The target is the bacterial arsenical resistance operon transcriptional repressor ArsD.

Target sequence: MKIEFYEPAMCCTTGLCGPSVDERLVRLNEDLRRLQAEEPGITVERYAINQRPFKFRDNADVYKLVTANGKKILPVTTVDGKVVKTRNYPSYDEMRAELDRGTHES

Starting nanobody, numbered sequentially along the chain: QVQLQESGGGLVQAGGSLRLSCAASGNTVRLKILGWYRQAPGKEREFVAAIFGDGGAVYADSVKGRFTISRDNAKNTVYLQMNSLKPEDTAVYYCASGFGGYWGQGTQVTVSS

Predicted complex (target, then binder):
Amino acid sequence: MKIEFYEPAMCCTTGLCGPSVDERLVRLNEDLRRLQAEEPGITVERYAINQRPFKFRDNADVYKLVTANGKKILPVTTVDGKVVKTRNYPSYDEMRAELDRGTHES
Amino acid sequence: QVQLQESGGGLVQAGGSLRLSCAASGNTVRLKILGWYRQAPGKEREFVAAIFGDGGAVYADSVKGRFTISRDNAKNTVYLQMNSLKPEDTAVYYCASGFGGYWGQGTQVTVSS
């Protein structure tokens, strides 16, 4: 199972690289660390638009969302290529629910 | 279809400034995201800046603070104001839409020491 984040511009892979810290990114990094410890088989990838711009074209649904809504649609989260959250990061509970749906689905 | 035509390139001394323009025409949905990329000889094409339909801008770390992307909706034109130019900025600069779905022909920028 693969979680992908399509993100606004960042100075590093976590976004936690300056004296000014975005609390949503702190929570995301903590939640991702917890999820990966609980579910070692998940893959998490993060694509900042200033670092991996071509990834934003590779997912047709993400591309359409960004084209229609601009920068403010970011971040966009996909699970196995399916868009599950826009405009904000998913919470731990939201990500856990998507992972549990994937393991439940036949 | 999208057509993109860059202009404003040239030779400039280090520390100088240039303003690139990209005249865009065609499908308005595909023109909502416009950007600048550059390619130096022997290197891969790299991201420089992008501007979204809502006017939000994104910059590569190497140009942030020196370059400004803007757009004029009345002229359907996107600009790249390049200040404090360095020899390392020497490249062909390309206007692009849709994160590289459509490309202009390129305009040469040469920064001499």
């Amino acid at each position: 199972m693969k979680i992908e984040f399509y993100e606004p511009a960042m100075c590093c892979t976590t976004g936690l690289c300056g004296p000014s810290v975005d609390e949503r990114l702190v929570r995301l990094n903590e939640d991702l660390r917890r999820l990966q410890a609980e579910e070692p088989g998940i893959t998490v990838e993060r694509y900042a638009i200033n670092q991996r711009p071509f990834k934003f074209r590779d997912n047709a649904d993400v591309y359409k969302l960004v084209t229609a809504n601009g920068k403010k649609i970011l971040p966009v989260t996909t699970v196995d290529g399916k868009v599950v959250k826009t405009r904000n990061y998913p919470s731990y509970d939201e990500m856990r629910a998507e992972l549990d749906r994937g393991t439940h689905e036949s | 279809q999208v057509q993109l035509q860059e202009s404003g390139g040239g030779l400039v001394q280090a520390g100088g400034s240039l303003r690139l323009s990209c005249a865009a025409s065609g499908n308005t949905v595909r023109l909502k995201i416009l950007g600048w990329y550059r390619q130096a000889p022997g290197k891969e094409r790299e991201f420089v800046a992008a501007i979204f339909g809502d006017g939000g801008a994104v910059y590569a770390d190497s140009v942030k603070g020196r370059f400004t992307i803007s757009r004029d909706n009345a002229k359907n034109t996107v600009y790249l104001q390049m200040n404090s130019l360095k020899p390392e900025d020497t490249a062909v600069y390309y206007c692009a839409s849709g994160f590289g779905g459509y490309w202009g022909q390129g305009t040469q920028v040469t920064v001499s020491s």

All structures and effects on binding described here are computational predictions, not laboratory measurements.

## Mutant 1: V29I and K32I

The CDR1 mutations V29I and K32I give a design far inferior to the start by the score. In the starting nanobody, K32 rests against target T67 and V29 only grazes it. With isoleucine at both positions, no reliable complex is predicted. Exchanging a flexible, charged lysine for a branched hydrophobic residue may disturb the loop, but the effects of the two mutations cannot be separated.

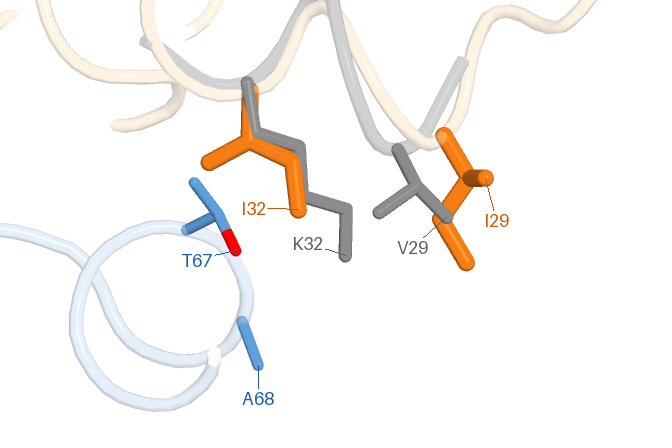
K32I and V29I are shown near target T67 and A68, with old side chains in gray, new ones in orange and target residues in blue. Throughout, dashed lines are the polar contacts of just the one model drawn; only those that persist from model to model count as bonds in the text.

## Mutant 2: K32N and F52A

Combining K32N with F52A in CDR2 is also far inferior by the score. Binder F52 normally lies against target I49, V66, G70 and K71, and the mutant has no dependable placement on ArsD. Alanine cannot cover the surface that a phenyl ring does, which is a plausible cause, although this pair alone does not establish it.

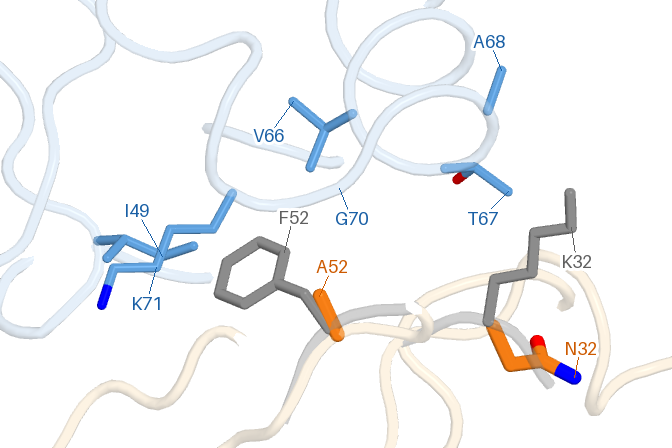
F52A and K32N are laid onto the earlier design's pose beside target I49, V66, T67, G70 and K71.

## Mutant 3: K32N

On its own, K32N is level with the start by the score and is not retained. The shorter asparagine only brushes target T67, so neither the lysine's contact nor its charge seems essential. This points to F52A, alone or in combination, as the source of the previous loss.

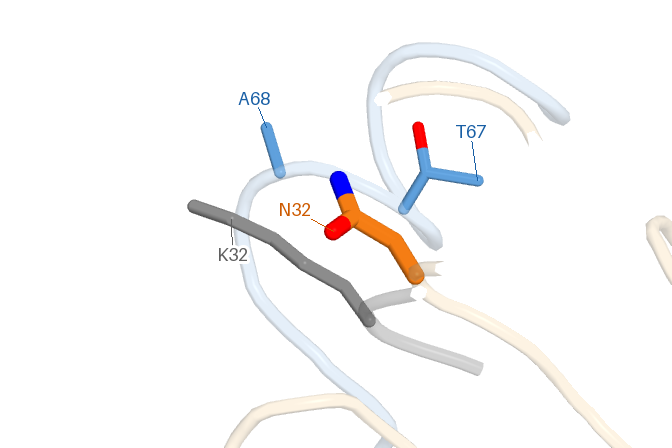
K32N is shown beside target T67 and A68.

## Mutant 4: K32Y and F52Y

With K32Y and F52Y, the design is far inferior by the score. The predicted complex is too uncertain to show what becomes of the contacts with target T67 and the patch around I49 and V66. The added hydroxyl at binder position 52 may fit poorly against that largely nonpolar patch, or a ring at position 32 may be too bulky.

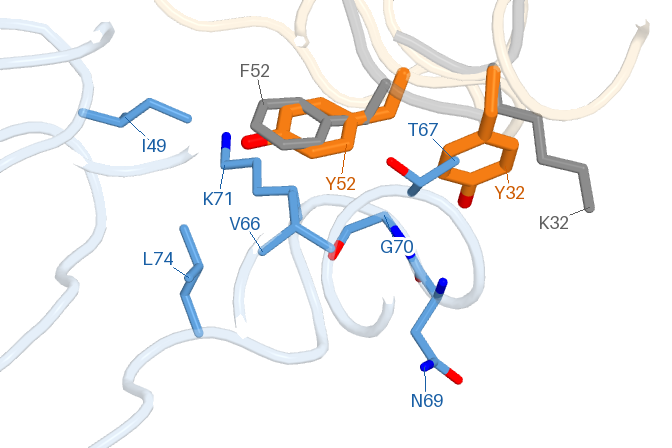
F52Y and K32Y are superimposed on the earlier pose, with target residues including I49, V66, T67, K71 and L74.

## Mutant 5: D54P and Y59Q

The CDR2 pair D54P and Y59Q is inferior to the start by the score. Binder D54 has no stable contact with the target and Y59 only skims target N50, yet the mutant cannot be placed reliably. The contacts do not explain this result, though proline might alter the shape of the loop.

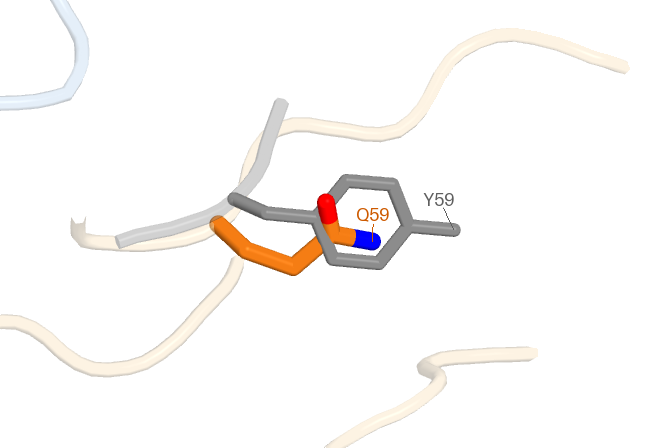
Y59Q is shown with no target residue near enough to be drawn.

## Mutant 6: F52P and Y59T

Introducing F52P with Y59T leaves the nanobody far inferior by the score, and the start remains the running best. No convincing binding geometry emerges. Proline removes the ring that covers target I49 and V66 and also constrains the backbone. Either effect could matter more than the marginal contact of binder Y59 with target N50, but neither mutation is isolated here.

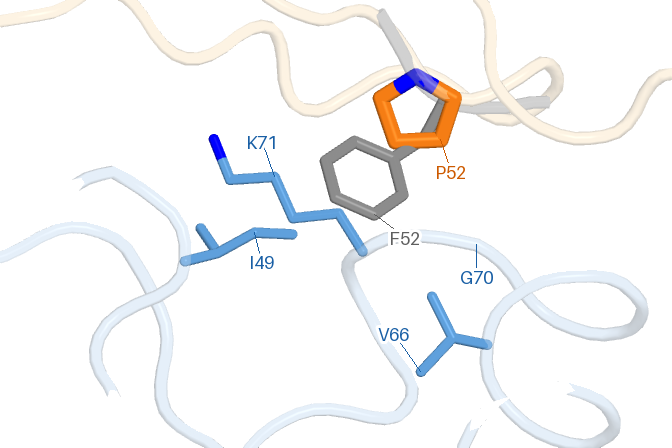
F52P is placed on the earlier design's pose among target I49, V66, G70 and K71.

## Mutant 7: G101K

G101K in CDR3 is superior by the score and becomes the running best. The glycine hardly reaches target R57, whereas the lysine lies against both R57 and Y63. Because lysine and arginine are both positive, the gain probably comes from packing by the long aliphatic part of the side chain, and not from attraction between their charges.

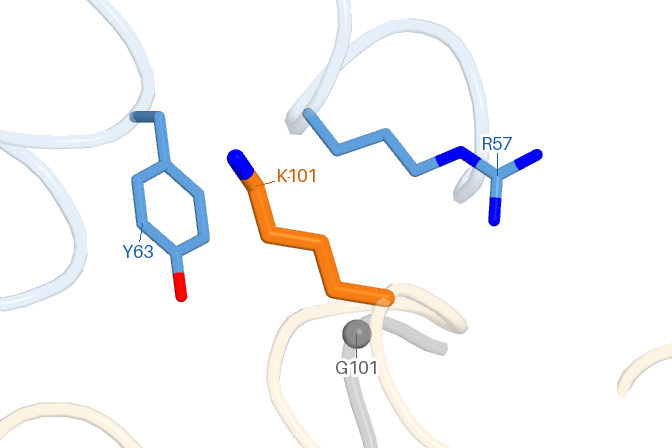
G101K is shown with target R57 and Y63.

## Mutant 8: F99Q

F99Q, made with K101 in place, is far inferior to the running best by the score. Binder F99 sits among target I49, P53, F56, Y63 and V66 and makes a backbone hydrogen bond to R57. With glutamine, no trustworthy pose remains. A polar amide is presumably a poor substitute for an aromatic ring in such hydrophobic surroundings, which suggests that F99 anchors the interface.

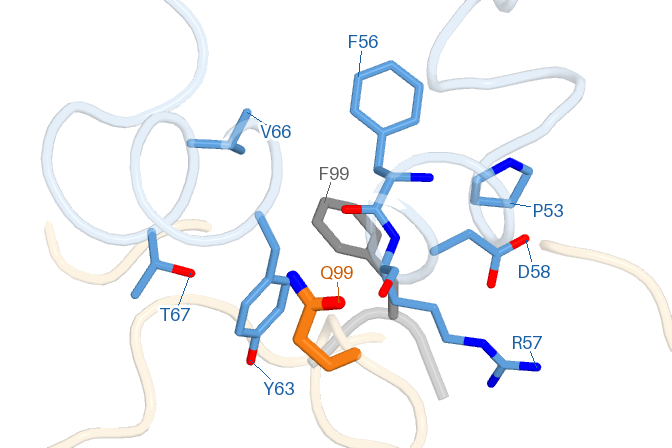
F99Q is overlaid on the earlier pose, with target residues including P53, F56, R57, Y63 and V66.

## Mutant 9: T28S and V29E

Together, T28S and V29E are superior by the score, and both join K101 in the running best. Binder position 28 has no persistent target contact before or after. E29 gives up the valine's faint contact with target T67, and binder K32 also stops packing there. The contacts therefore do not account for the gain. A more polar CDR1 surface may suit these positions, but the share of each mutation is unknown.

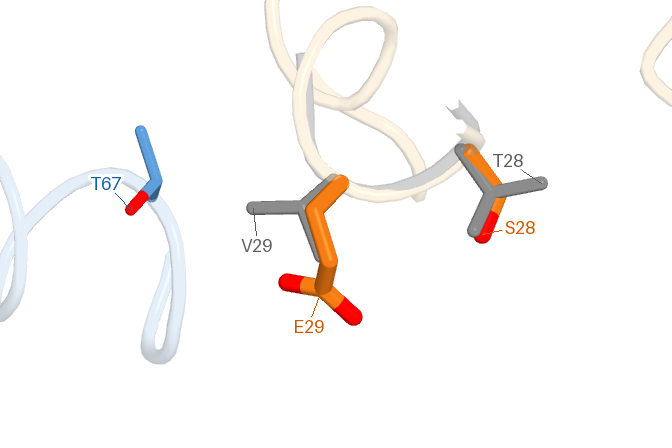
V29E and T28S are shown with target T67.

## Mutant 10: R30S

By the score, R30S is comparable to the running best, and it is not carried forward. Neither arginine nor serine engages the target steadily at this CDR1 position. Binder K32 regains its contact with target T67 without evident benefit, in keeping with a minor role for that contact.

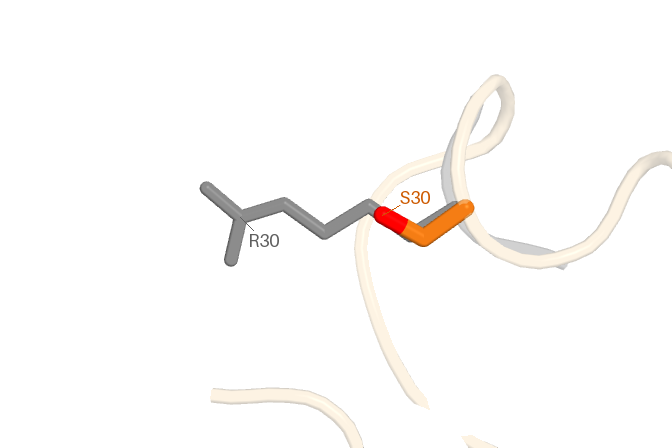
R30S is shown without target residues, as none lies close enough.

## Mutant 11: V58I and G100S

The mutant carrying V58I and G100S is far inferior by the score. In CDR2, V58 contacts target I49 and N50, while isoleucine keeps only I49. In CDR3, G100 has a backbone hydrogen bond to target R57, and serine still bonds to that residue. Elsewhere, binder W103 loses its contact with target F54. Extra bulk at either mutated site may shift the nanobody enough to loosen this framework contact.

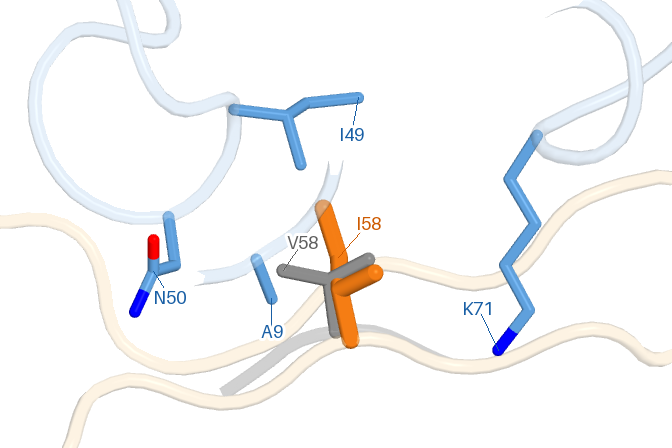
V58I is shown near target A9, I49, N50 and K71.

## Mutant 12: F52Y and V58L

Pairing F52Y with V58L proves far inferior by the score. The original binder residues both meet target I49, with F52 extending to V66, G70 and K71, and V58 to N50. After both are enlarged, the complex is no longer predicted with confidence. This result and mutant 4 are consistent with a poor fit for tyrosine at position 52, although each includes a second mutation.

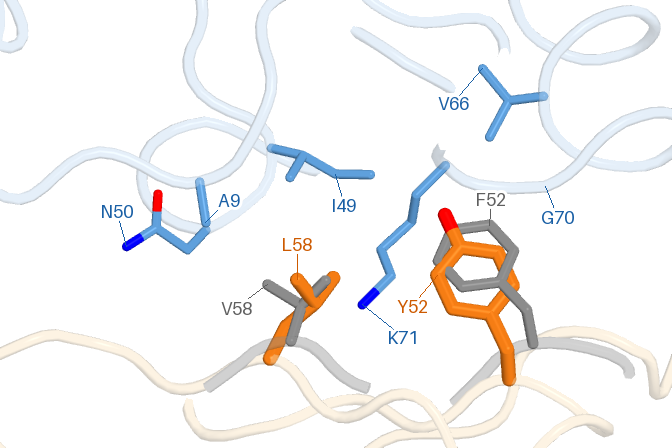
F52Y and V58L are shown among target A9, I49, N50, V66, G70 and K71.

## Mutant 13: I33L and A57Q

I33L with A57Q is superior by the score, and both enter the running best. Binder I33 contacts target V66 and T67, whereas leucine contacts only T67. Binder Q57 preserves the backbone hydrogen bond that alanine makes to target K71, and binder K32 again settles against T67. These modest changes do not reveal which mutation is responsible.

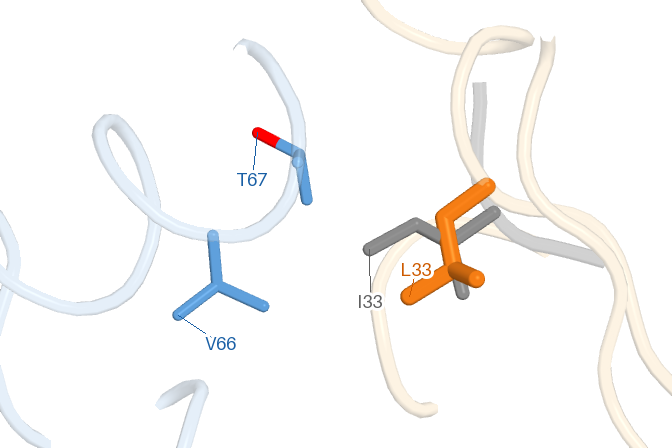
I33L is shown next to target V66 and T67.

## Mutant 14: L33I

The reversion L33I, with Q57 kept, is inferior by the score. Isoleucine recovers the contact with target V66 alongside T67, but the hydrogen bond from binder framework residue D61 to target N50 disappears. Leucine is thus preferred in this background despite touching less of the target. Its branch lies farther from the backbone, which may let the nanobody seat more favorably as a whole.

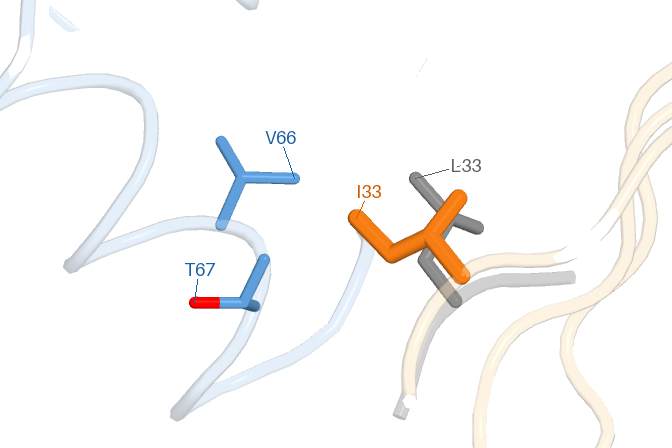
L33I is shown with target V66 and T67.

## Mutant 15: F52I

F52I is far inferior to the running best by the score. Isoleucine still meets target I49, G70 and K71 but no longer reaches V66, and a new contact between binder L33 and target Y63 does not compensate. Hydrophobicity alone appears insufficient at position 52, where the length and flat face of phenylalanine probably let it span the patch.

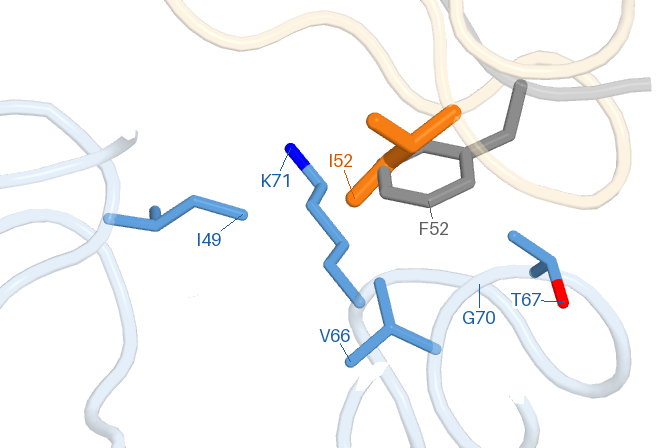
F52I is shown among target I49, V66, T67, G70 and K71.

## Mutant 16: K32N and L33I

Making K32N and L33I together yields a design that is inferior by the score. Both binder positions go from resting on target T67 to merely grazing it, and the bond from binder D61 to target N50 is again lost. The outcome resembles that of L33I alone, which fits the earlier neutrality of K32N.

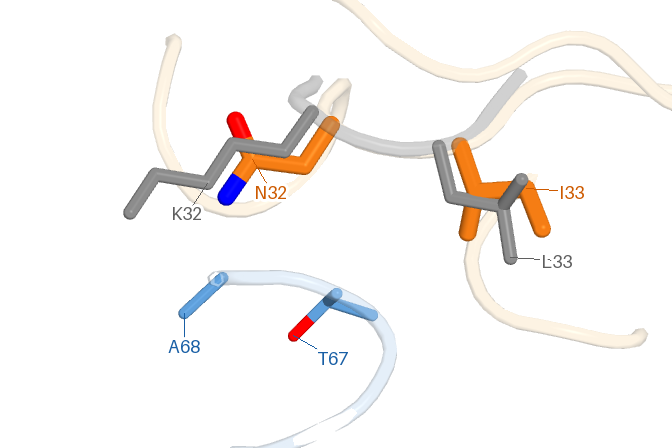
K32N and L33I are shown beside target T67 and A68.

## Mutant 17: G98Q

The CDR3 mutation G98Q is far inferior by the score. Glycine makes only glancing contact with target R57 and Y63, while glutamine packs against Y63 and forms a hydrogen bond to it. However, binder K101 loses its packing on target R57, as does binder K32 on target T67. The new side chain may displace its neighbors or disfavor a backbone shape available to glycine, at a cost greater than the bond repays.

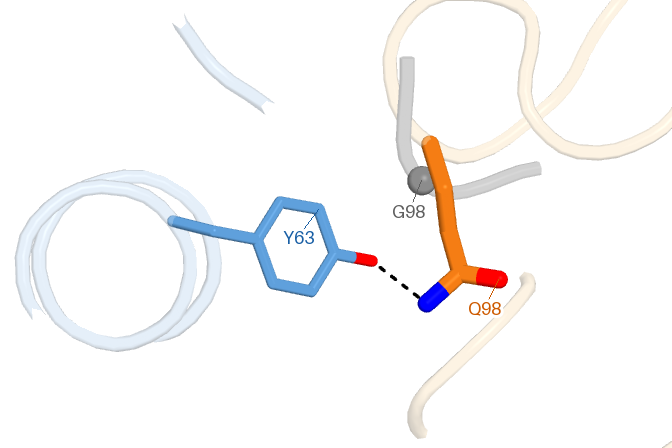
G98Q is shown with target Y63.

## Mutant 18: L33D

With L33D, the design is far inferior by the score. Aspartate contacts target T67 just as leucine does, so the contacts alone do not explain the loss. A likely reason is the cost of partly burying a carboxylate in a place suited to a nonpolar side chain.

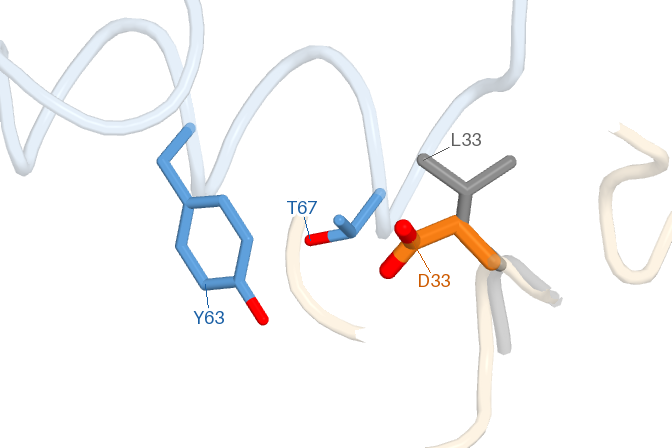
L33D is shown near target Y63 and T67.

## Mutant 19: G98L

G98L is far inferior to the running best by the score. Where glycine lightly touches target R57 and Y63, leucine leaves no reliably modelled complex. Since both a polar and a nonpolar replacement fare badly, binder position 98 probably depends on the small size or backbone freedom of glycine.

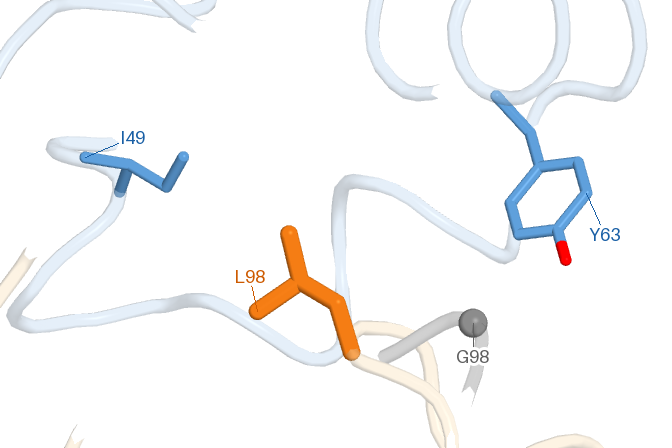
G98L is laid onto the earlier design's pose beside target I49 and Y63.

## Final design and predicted preferences

The best design overall is mutant 13, which carries T28S, V29E, I33L, A57Q and G101K. It is far superior to the start by the score, and its interface is predicted with moderate confidence.

Final sequence: QVQLQESGGGLVQAGGSLRLSCAASGNSERLKLLGWYRQAPGKEREFVAAIFGDGGQVYADSVKGRFTISRDNAKNTVYLQMNSLKPEDTAVYYCASGFGKYWGQGTQVTVSS

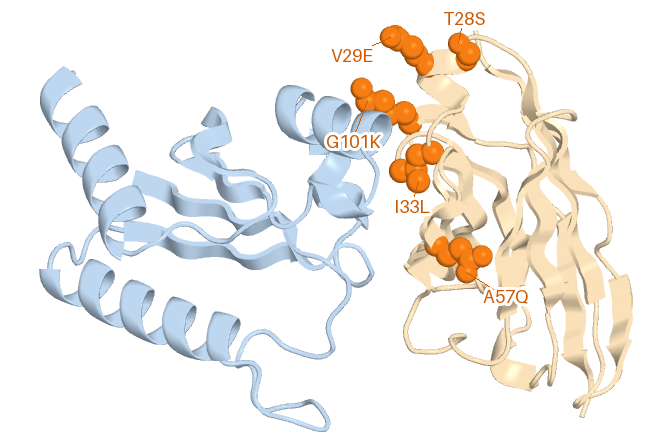
The whole final complex is shown with the target in pale blue, the binder in pale orange and the side chains that differ from the start as orange spheres.

The predictions favor a binder built around two phenylalanines. F99 occupies the hydrophobic surface formed by target I49, P53, F56, Y63 and V66, while F52 spans target I49, V66, G70 and K71. Around them, the preferred binder residues are leucine at 33 against target T67, lysine at 101 along target R57 and Y63, and glycine at 98. Binder V58 and G100 are best retained, although the evidence comes only from double mutants.

The nanobody framework completes the modelled interface, with Y37 and W103 on target F54, F47 on target N50 and P53, and D61 bonded to target N50. These framework positions are not tested by mutation. Binder positions 30 and 32 tolerate serine and asparagine, respectively, and the polar residues S28, E29 and Q57 are compatible with better predicted binding, though none is individually shown to cause it.

The predictions argue against replacing either phenylalanine, placing a negative charge at position 33 or adding a large side chain at position 98. They also caution against judging a mutation by its local contacts, because a new contact can coincide with losses elsewhere in the interface.